The target is a DUF6894 domain-containing protein from Methylobacterium, possibly a single domain of it. Its binding site combines a helical face with neighbouring strands and loops, and the binder is a nanobody.

Target sequence: MPRYYFDVQNGDMVCDDRGTECPDLNGVKRHMKELIASLIWNTIQSHRDQLVCRILVRDQNGNVIYMSAVSYNGAWVDFSTRAA

Starting nanobody: QVQLAETGGGLVQPGGARTLSCAASESLQRFLRMGWYRQAPGKPRELVAEIGRKGRTNYGDSLKGRFTISRDNAANTVNLQMNNLAPEDTALYYCNAEYVDFVGRLDYWGQGTQVTVSS

Backbone model:
Amino acid sequence: MPRYYFDVQNGDMVCDDRGTECPDLNGVKRHMKELIASLIWNTIQSHRDQLVCRILVRDQNGNVIYMSAVSYNGAWVDFSTRAA
Amino acid sequence: QVQLAETGGGLVQPGGARTLSCAASESLQRFLRMGWYRQAPGKPRELVAEIGRKGRTNYGDSLKGRFTISRDNAANTVNLQMNNLAPEDTALYYCNAEYVDFVGRLDYWGQGTQVTVSS
Repeated sequence: MPRYYFDVQNGDMVCDDRGTECPDLNGVKRHMKELIASLIWNTIQSHRDQLVCRILVRDQNGNVIYMSAVSYNGAWVDFSTRAA
Repeated sequence: QVQLAETGGGLVQPGGARTLSCAASESLQRFLRMGWYRQAPGKPRELVAEIGRKGRTNYGDSLKGRFTISRDNAANTVNLQMNNLAPEDTALYYCNAEYVDFVGRLDYWGQGTQVTVSS
């Protein structure tokens, strides 16, 4: 079964040395969804409102075959501005 | 500071069954995936089974059908049911939890529980 590596980049690269066996590209996307969920969950649980990164999927030859951009940005809103 | 505690190891007869349990000190939702690995003396550590956030499982070669991984979110545990055990399954079994955020990747490991199948 092919193995793919899901690196997380936010300026610096957090390399995936373990990899994930995926039978096809649908398997790659399934793992991508789990990875995104984990990144967002852990950002929120760390009391952070900011997550901006890319996920780069490498095959066993080191070629990047898929790329995804991920962002989660929250801010408190102040409605002090009066409507015209 | 995640702690993983394995239970369920011990001596078992050939053809027997055993369930290993791994209790995590943190919510299982923190982890990208959890799993069981094993290491026999003089051999590299190898994957036995892993389970993802949505319950998708993978098994080491030729272990599917004999071994079943499951997750209990209410008990905060990951369990490994092992059936039809043979002397070749004798090993130290480790629980693993993989944590990832945009800053880093961390693997948490338990101290291991010994499973010994008598010959």

Every structure and binding effect here is computed; nothing has been measured. Numbering runs sequentially along each chain rather than by an antibody scheme. Mutations are always in the nanobody, and the target's residues are marked "target".

Problem. In the starting design, Phe31 (CDR1) grazes target Ser38, Glu50 (CDR2) forms a salt bridge with target Arg18, and Phe102 (CDR3) rests against target Asn10 and Leu51. With p.Phe31Leu, p.Glu50Asp and p.Phe102Gly, would the predicted complex be more or less stable?

Solution. Less stable. Leu31 and Asp50 make no lasting contact, Gly102 only skims the target, and Glu98 also loses its bridge to target Arg18. Shorter side chains probably fall out of reach.

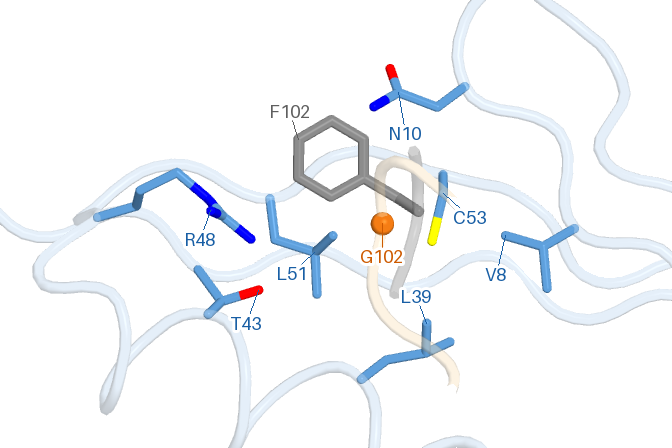
p.Phe102Gly near target Asn10, Leu39 and Leu51, with the old side chain gray, the new one orange and target residues blue. Dashes in these pictures mark polar contacts in a single prediction; the text goes by what most predictions agree on, which may be fewer bonds.

Problem. Asp107 (CDR3) also bridges to target Arg18. True or false: p.Asp107Thr, with p.Phe31Pro and p.Phe102Lys, changes predicted binding very little.

Solution. False; it deteriorates sharply. Thr107 loses the bridge and Pro31 makes no lasting contact, while Lys102 keeps phenylalanine's partners. The lost charge pair may contribute, as may proline's constraint on CDR1.

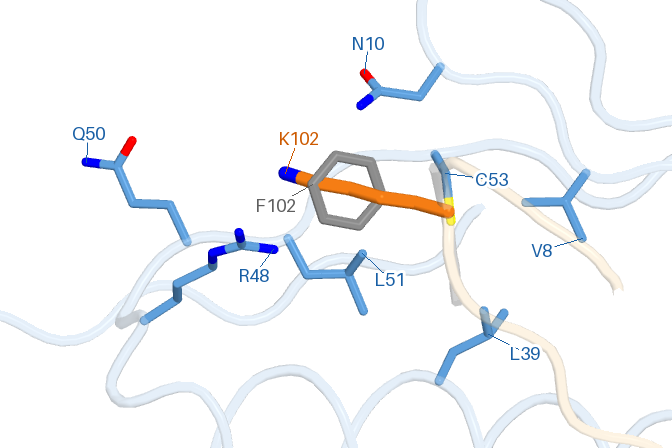
p.Phe102Lys near target Asn10 and Leu51.

Problem. In CDR1, Leu32 nestles against target His31, Glu34, Leu35 and Ser38, while Arg33 lies along target Arg18 and hydrogen-bonds to target Thr20 and the Gly19 backbone. Asp101 (CDR3) brushes target Leu39 and Asn42. Is the p.Leu32Ile, p.Arg33Tyr, p.Asp101Ile variant predicted to bind less well than the best design so far?

Solution. Yes, far less well. It cannot be placed reliably on the target, so contacts offer no explanation.

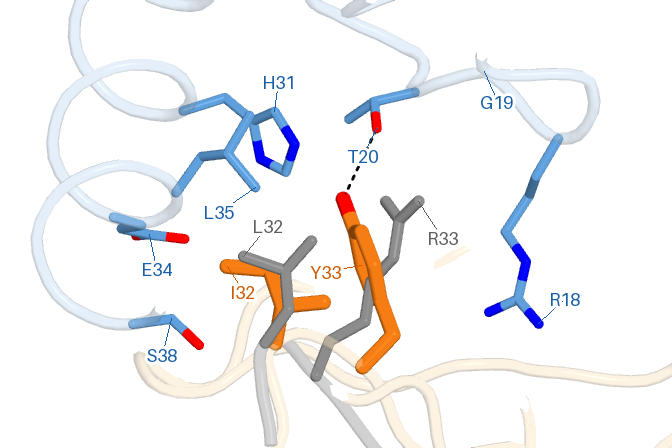
p.Leu32Ile and p.Arg33Tyr near target Arg18, Thr20, His31 and Leu35.

Problem. Arg105 (CDR3) hydrogen-bonds to the target Phe6 backbone and lies against target Val14 and Asp16. Would p.Arg105Asp with p.Phe102Arg make the modelled complex more or less stable?

Solution. Much less stable, with no trustworthy binding arrangement. An acid near target Asp16 could be repelled.

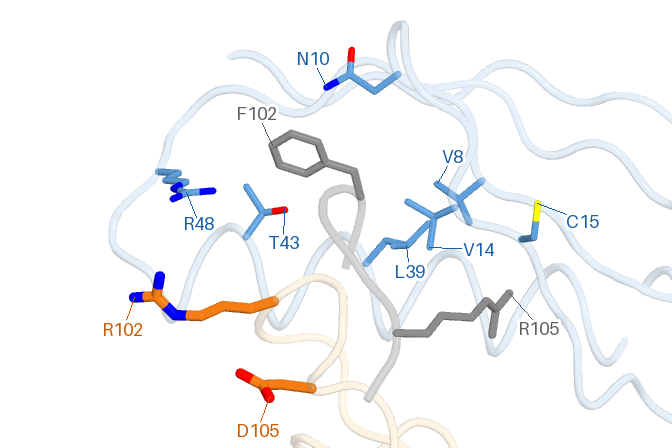
p.Phe102Arg and p.Arg105Asp laid onto the earlier design's pose, near target Asn10, Val14 and Leu39.

Problem. In CDR3, Asn96 hydrogen-bonds to target Arg18, and Val100 touches target Leu35 while making a backbone hydrogen bond to target Asn42. True or false: p.Asn96Glu, p.Val100Gln and p.Arg33Gln together barely change predicted binding.

Solution. False; it deteriorates greatly, and the placement is uncertain. Glutamine may suit neither Val100's greasy surroundings nor Arg33's long reach.

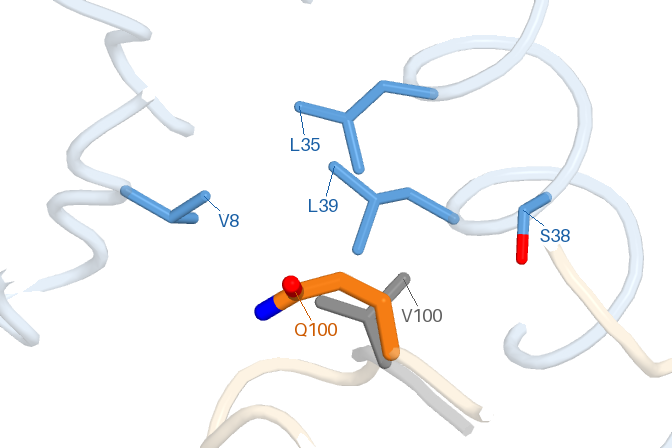
p.Val100Gln near target Val8, Leu35 and Leu39.

Problem. Phe102 still contacts target Asn10 and Leu51. Is the p.Phe102Val variant expected to bind less well?

Solution. No, better, and it becomes the best design so far. Val102 settles against target Cys53. A compact hydrophobic side chain apparently fits beside this strand better than a ring.

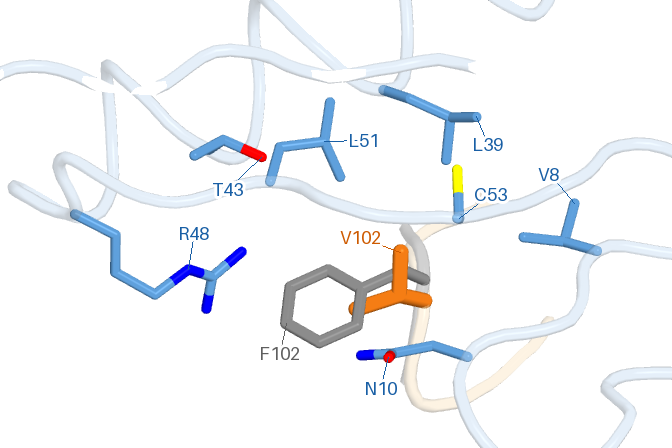
p.Phe102Val near target Asn10, Leu51 and Cys53.

Problem. Arg30 (CDR1) touches target Trp41 and makes a backbone hydrogen bond to target Asn42. Would p.Arg30His, p.Val100Tyr and p.Arg105Asn make the predicted complex more or less stable?

Solution. Much less stable. Tyr100 gains contacts, including target Val8 and Leu39, but His30 and Asn105 keep only glancing ones. Those losses may outweigh the gain, or tyrosine may crowd its site.

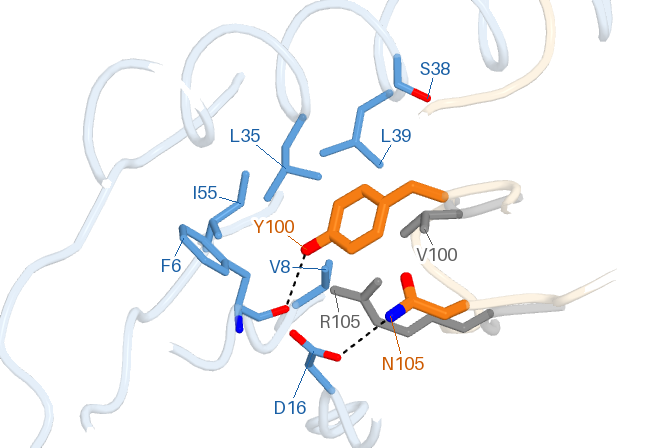
p.Val100Tyr and p.Arg105Asn near target Phe6, Val8, Asp16 and Leu35.

Problem. Gly104 (CDR3) grazes target Val14. True or false: p.Gly104His changes predicted binding very little.

Solution. True, and it is not kept. Histidine makes the same faint contact, suggesting a peripheral position with room to spare.

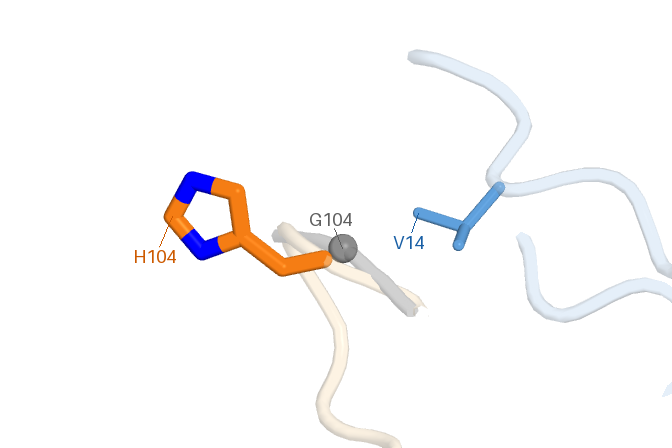
p.Gly104His beside target Val14.

Problem. Glu50 and Glu98 (CDR3) both pair with target Arg18, though Glu98 is also near the like-charged target Asp16. Is the p.Glu50Trp, p.Glu98Tyr variant predicted to bind less well?

Solution. Yes, far less well. Tyr98 still leans on target Arg18, but both bridges and Asn96's hydrogen bond vanish. Aromatic rings seem poor substitutes for these acids.

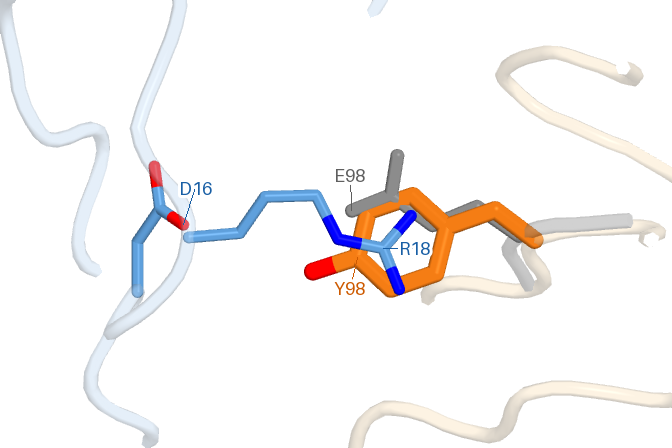
p.Glu98Tyr near target Asp16 and Arg18.

Problem. Val102 touches target Cys53, while Arg33 and Arg105 hydrogen-bond to the target's backbone. Would p.Arg33Tyr, p.Val102Arg and p.Arg105Asp make the modelled complex more or less stable?

Solution. Much less stable, with no dependable placement. Removing those hydrogen bonds and charging a hydrophobic contact are both plausible causes.

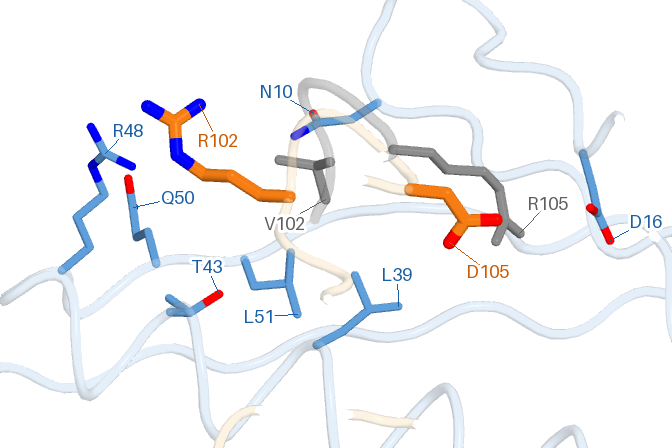
p.Val102Arg and p.Arg105Asp near target Asn10, Asp16 and Leu51.

Problem. Gly52 (CDR2) just reaches target Glu34. True or false: p.Gly52Phe, with p.Arg33Leu and p.Arg105Tyr, leaves predicted binding nearly unchanged.

Solution. False; it deteriorates sharply. Phe52 meets target His31 and Glu34, and Tyr105 keeps the bond to target Phe6, but Leu33 loses arginine's hydrogen bonds. That loss is a likely cost, though Phe52 may also disturb its neighbours.

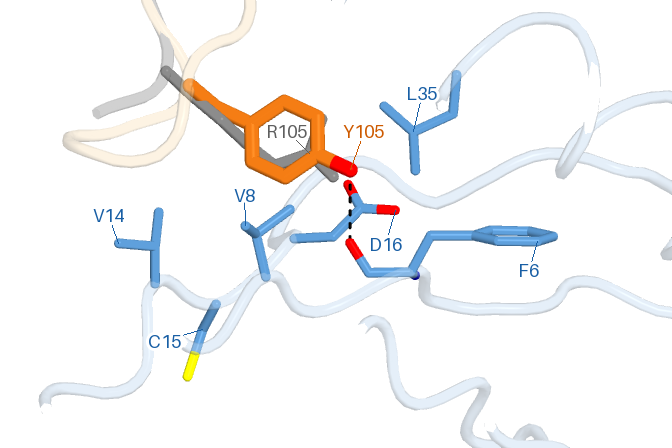
p.Arg105Tyr near target Phe6, Cys15 and Asp16.

Problem. Leu32 sits against the target helix, and Arg33 bonds to target Gly19 and Thr20. Is the p.Leu32Tyr, p.Arg33Lys variant expected to bind less well?

Solution. Yes, far less well. Tyr32 loses target His31, Lys33 holds only target Thr20, and Tyr37 and Glu50 release target Arg18. Keeping the positive charge may not suffice, or the larger ring may displace its neighbours.

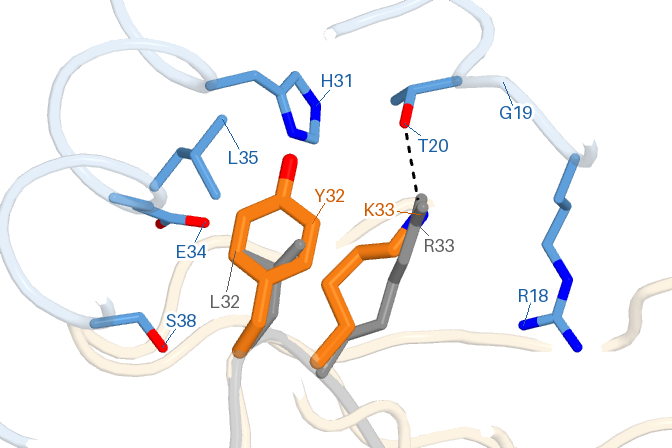
p.Leu32Tyr and p.Arg33Lys near target Arg18, Thr20, His31 and Glu34.

Problem. Like Gly52, Lys54 (CDR2) only skims target Glu34, while Arg105 bonds to target Phe6. Would p.Gly52Lys, p.Lys54Leu and p.Arg105Tyr make the predicted complex more or less stable?

Solution. More stable, and all three join Val102 in the best design so far. Lys52 hydrogen-bonds to target His31. Leu54 covers target Lys33, Glu34 and Ala37, with a backbone hydrogen bond to that glutamate. Tyr105 keeps arginine's contacts and adds target Cys15. Fuller coverage of the helix probably helps, though no mutation can be credited alone.

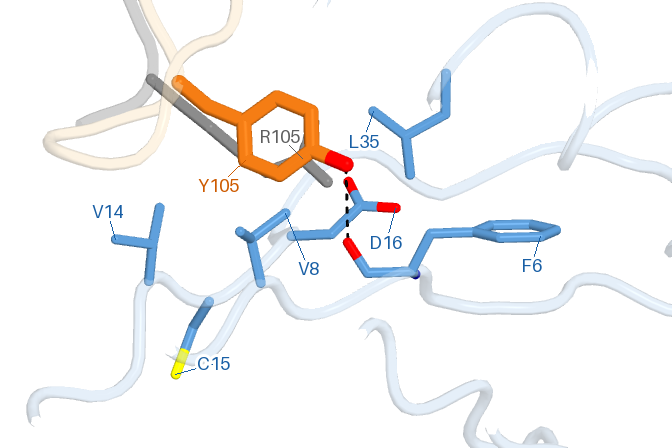
p.Arg105Tyr near target Phe6, Val14, Cys15 and Asp16.

Problem. Gln29 (CDR1) touches target Trp41, and Lys52 contacts target His31 and Glu34. True or false: p.Gln29Ser with p.Lys52Leu changes predicted binding very little.

Solution. True, and neither is kept. Ser29 retains a faint contact, and Leu52 holds only target Glu34. Lysine's hydrogen bond appears dispensable.

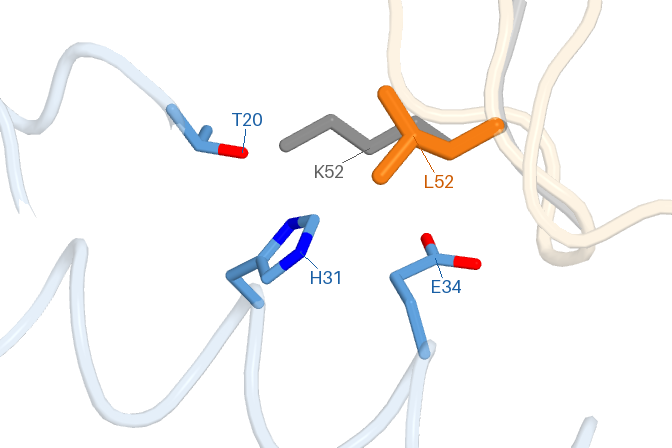
p.Lys52Leu near target His31 and Glu34.

Problem. Ser27 (CDR1) has no lasting contact, Leu32 touches target His31, Glu34 and Leu35, and Asp101 brushes target Leu39. Is the p.Ser27Ala, p.Leu32Val, p.Asp101Tyr variant predicted to bind less well?

Solution. Yes, far less well. Val32 trades target His31 for Ser38, and Tyr101 reaches target Asn42 and Thr43. Valine may fit the helix poorly, but the contacts do not clearly explain so large a drop.

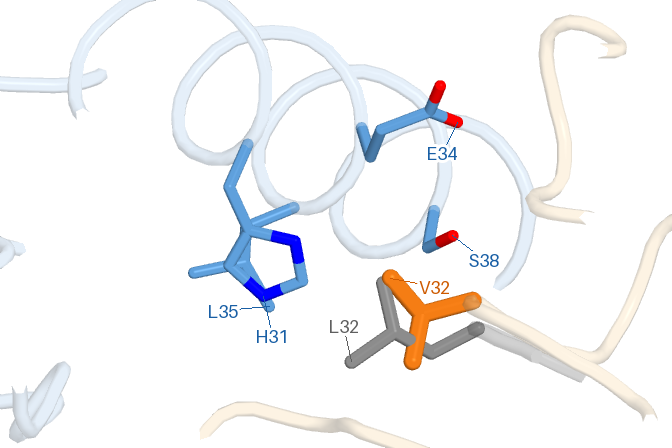
p.Leu32Val near target His31, Glu34, Leu35 and Ser38.

Problem. Tyr99 (CDR3) rests on target Asn42, and Asp107 bridges to target Arg18. Would p.Tyr99Arg and p.Asp107Tyr make the modelled complex more or less stable?

Solution. About equally stable, so neither is kept. Arg99 hardly engages, while Tyr107 lies against target Arg18. This bridge seems replaceable, perhaps because ring contact compensates.

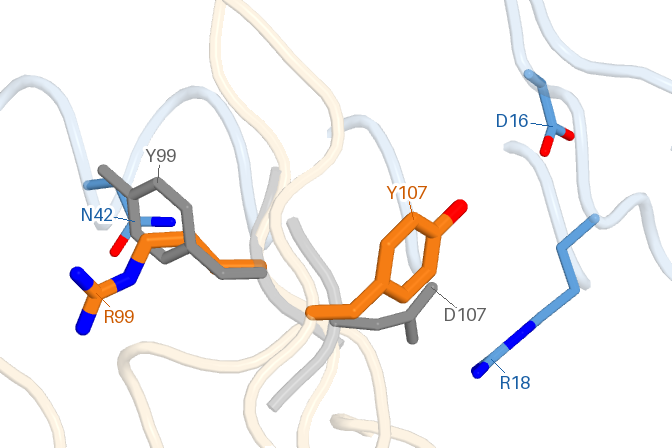
p.Asp107Tyr and p.Tyr99Arg near target Asp16, Arg18 and Asn42.

Problem. Arg30 makes a backbone bond to target Asn42, Leu54 covers the helix, and Gly104 grazes target Val14. True or false: p.Arg30Trp, p.Leu54Phe and p.Gly104Arg barely change predicted binding.

Solution. True, and none is kept. Trp30 preserves the bond and adds target Gln45, Phe54 matches leucine's contacts, and Arg104 stays peripheral. These positions seem to accommodate extra bulk.

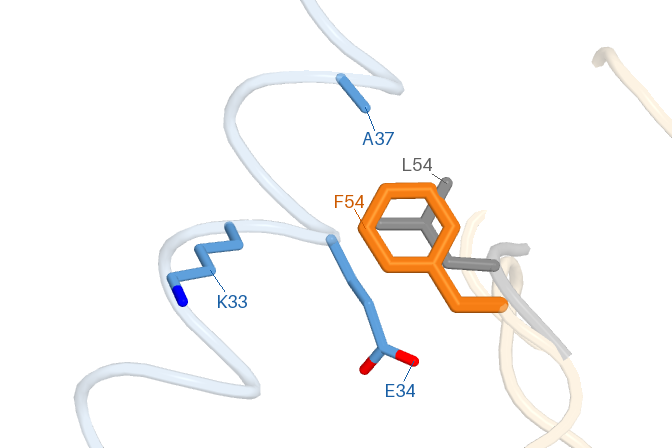
p.Leu54Phe near target Lys33, Glu34 and Ala37.

Problem. Arg53 (CDR2) lies across target Ala37, Ser38 and Trp41, with a backbone hydrogen bond to target Glu34, and Gly104 remains beside target Val14. Is the p.Arg53Ile, p.Gly104Ala variant expected to bind less well?

Solution. No, better, and both are kept. Ile53 retains the bond and trades target Trp41 for closer contact with Glu34, while Ala104 stays marginal. Isoleucine may sit more snugly on the helix, and alanine may steady CDR3.

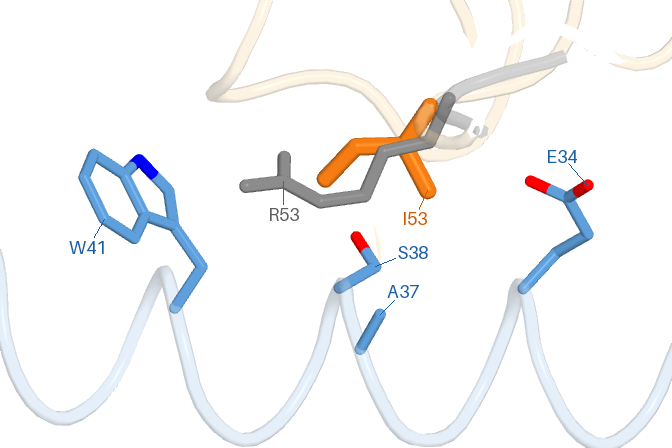
p.Arg53Ile near target Glu34, Ala37, Ser38 and Trp41.

The best design overall carries p.Gly52Lys, p.Arg53Ile, p.Lys54Leu, p.Phe102Val, p.Gly104Ala and p.Arg105Tyr. It is predicted to bind far better than the start, with a confidently modelled interface.

Final nanobody: QVQLAETGGGLVQPGGARTLSCAASESLQRFLRMGWYRQAPGKPRELVAEIKILGRTNYGDSLKGRFTISRDNAANTVNLQMNNLAPEDTALYYCNAEYVDVVAYLDYWGQGTQVTVSS

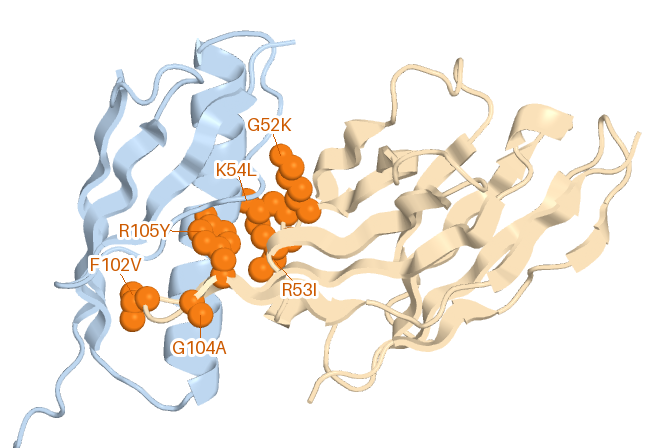
The whole final complex, with the target pale blue, the nanobody pale orange and side chains that differ from the start as orange spheres.

The predictions favor a binder that surrounds target Arg18 with acidic and hydrogen-bonding partners, here Glu98, Asp107, Asn96 and Tyr37, with tyrosine tolerated at 107. Along the target helix they favor Leu32, a side chain that reaches the surface at 52, and hydrophobic residues at 53 and 54. CDR3 is best served by compact valines at 100 and 102, facing target Leu35, Leu39 and Cys53, and by a long hydrogen-bonding side chain at 105, such as tyrosine, reaching the target Phe6 backbone. Arg33 is worth keeping for its bonds to target Gly19 and Thr20, while position 104 is permissive.

The predictions disfavor replacing Leu32 or Arg33, removing Glu50 and Glu98 together, putting a positive charge at 102, and placing a short polar residue at 105. These warnings come from combined mutations, so each position's share remains uncertain.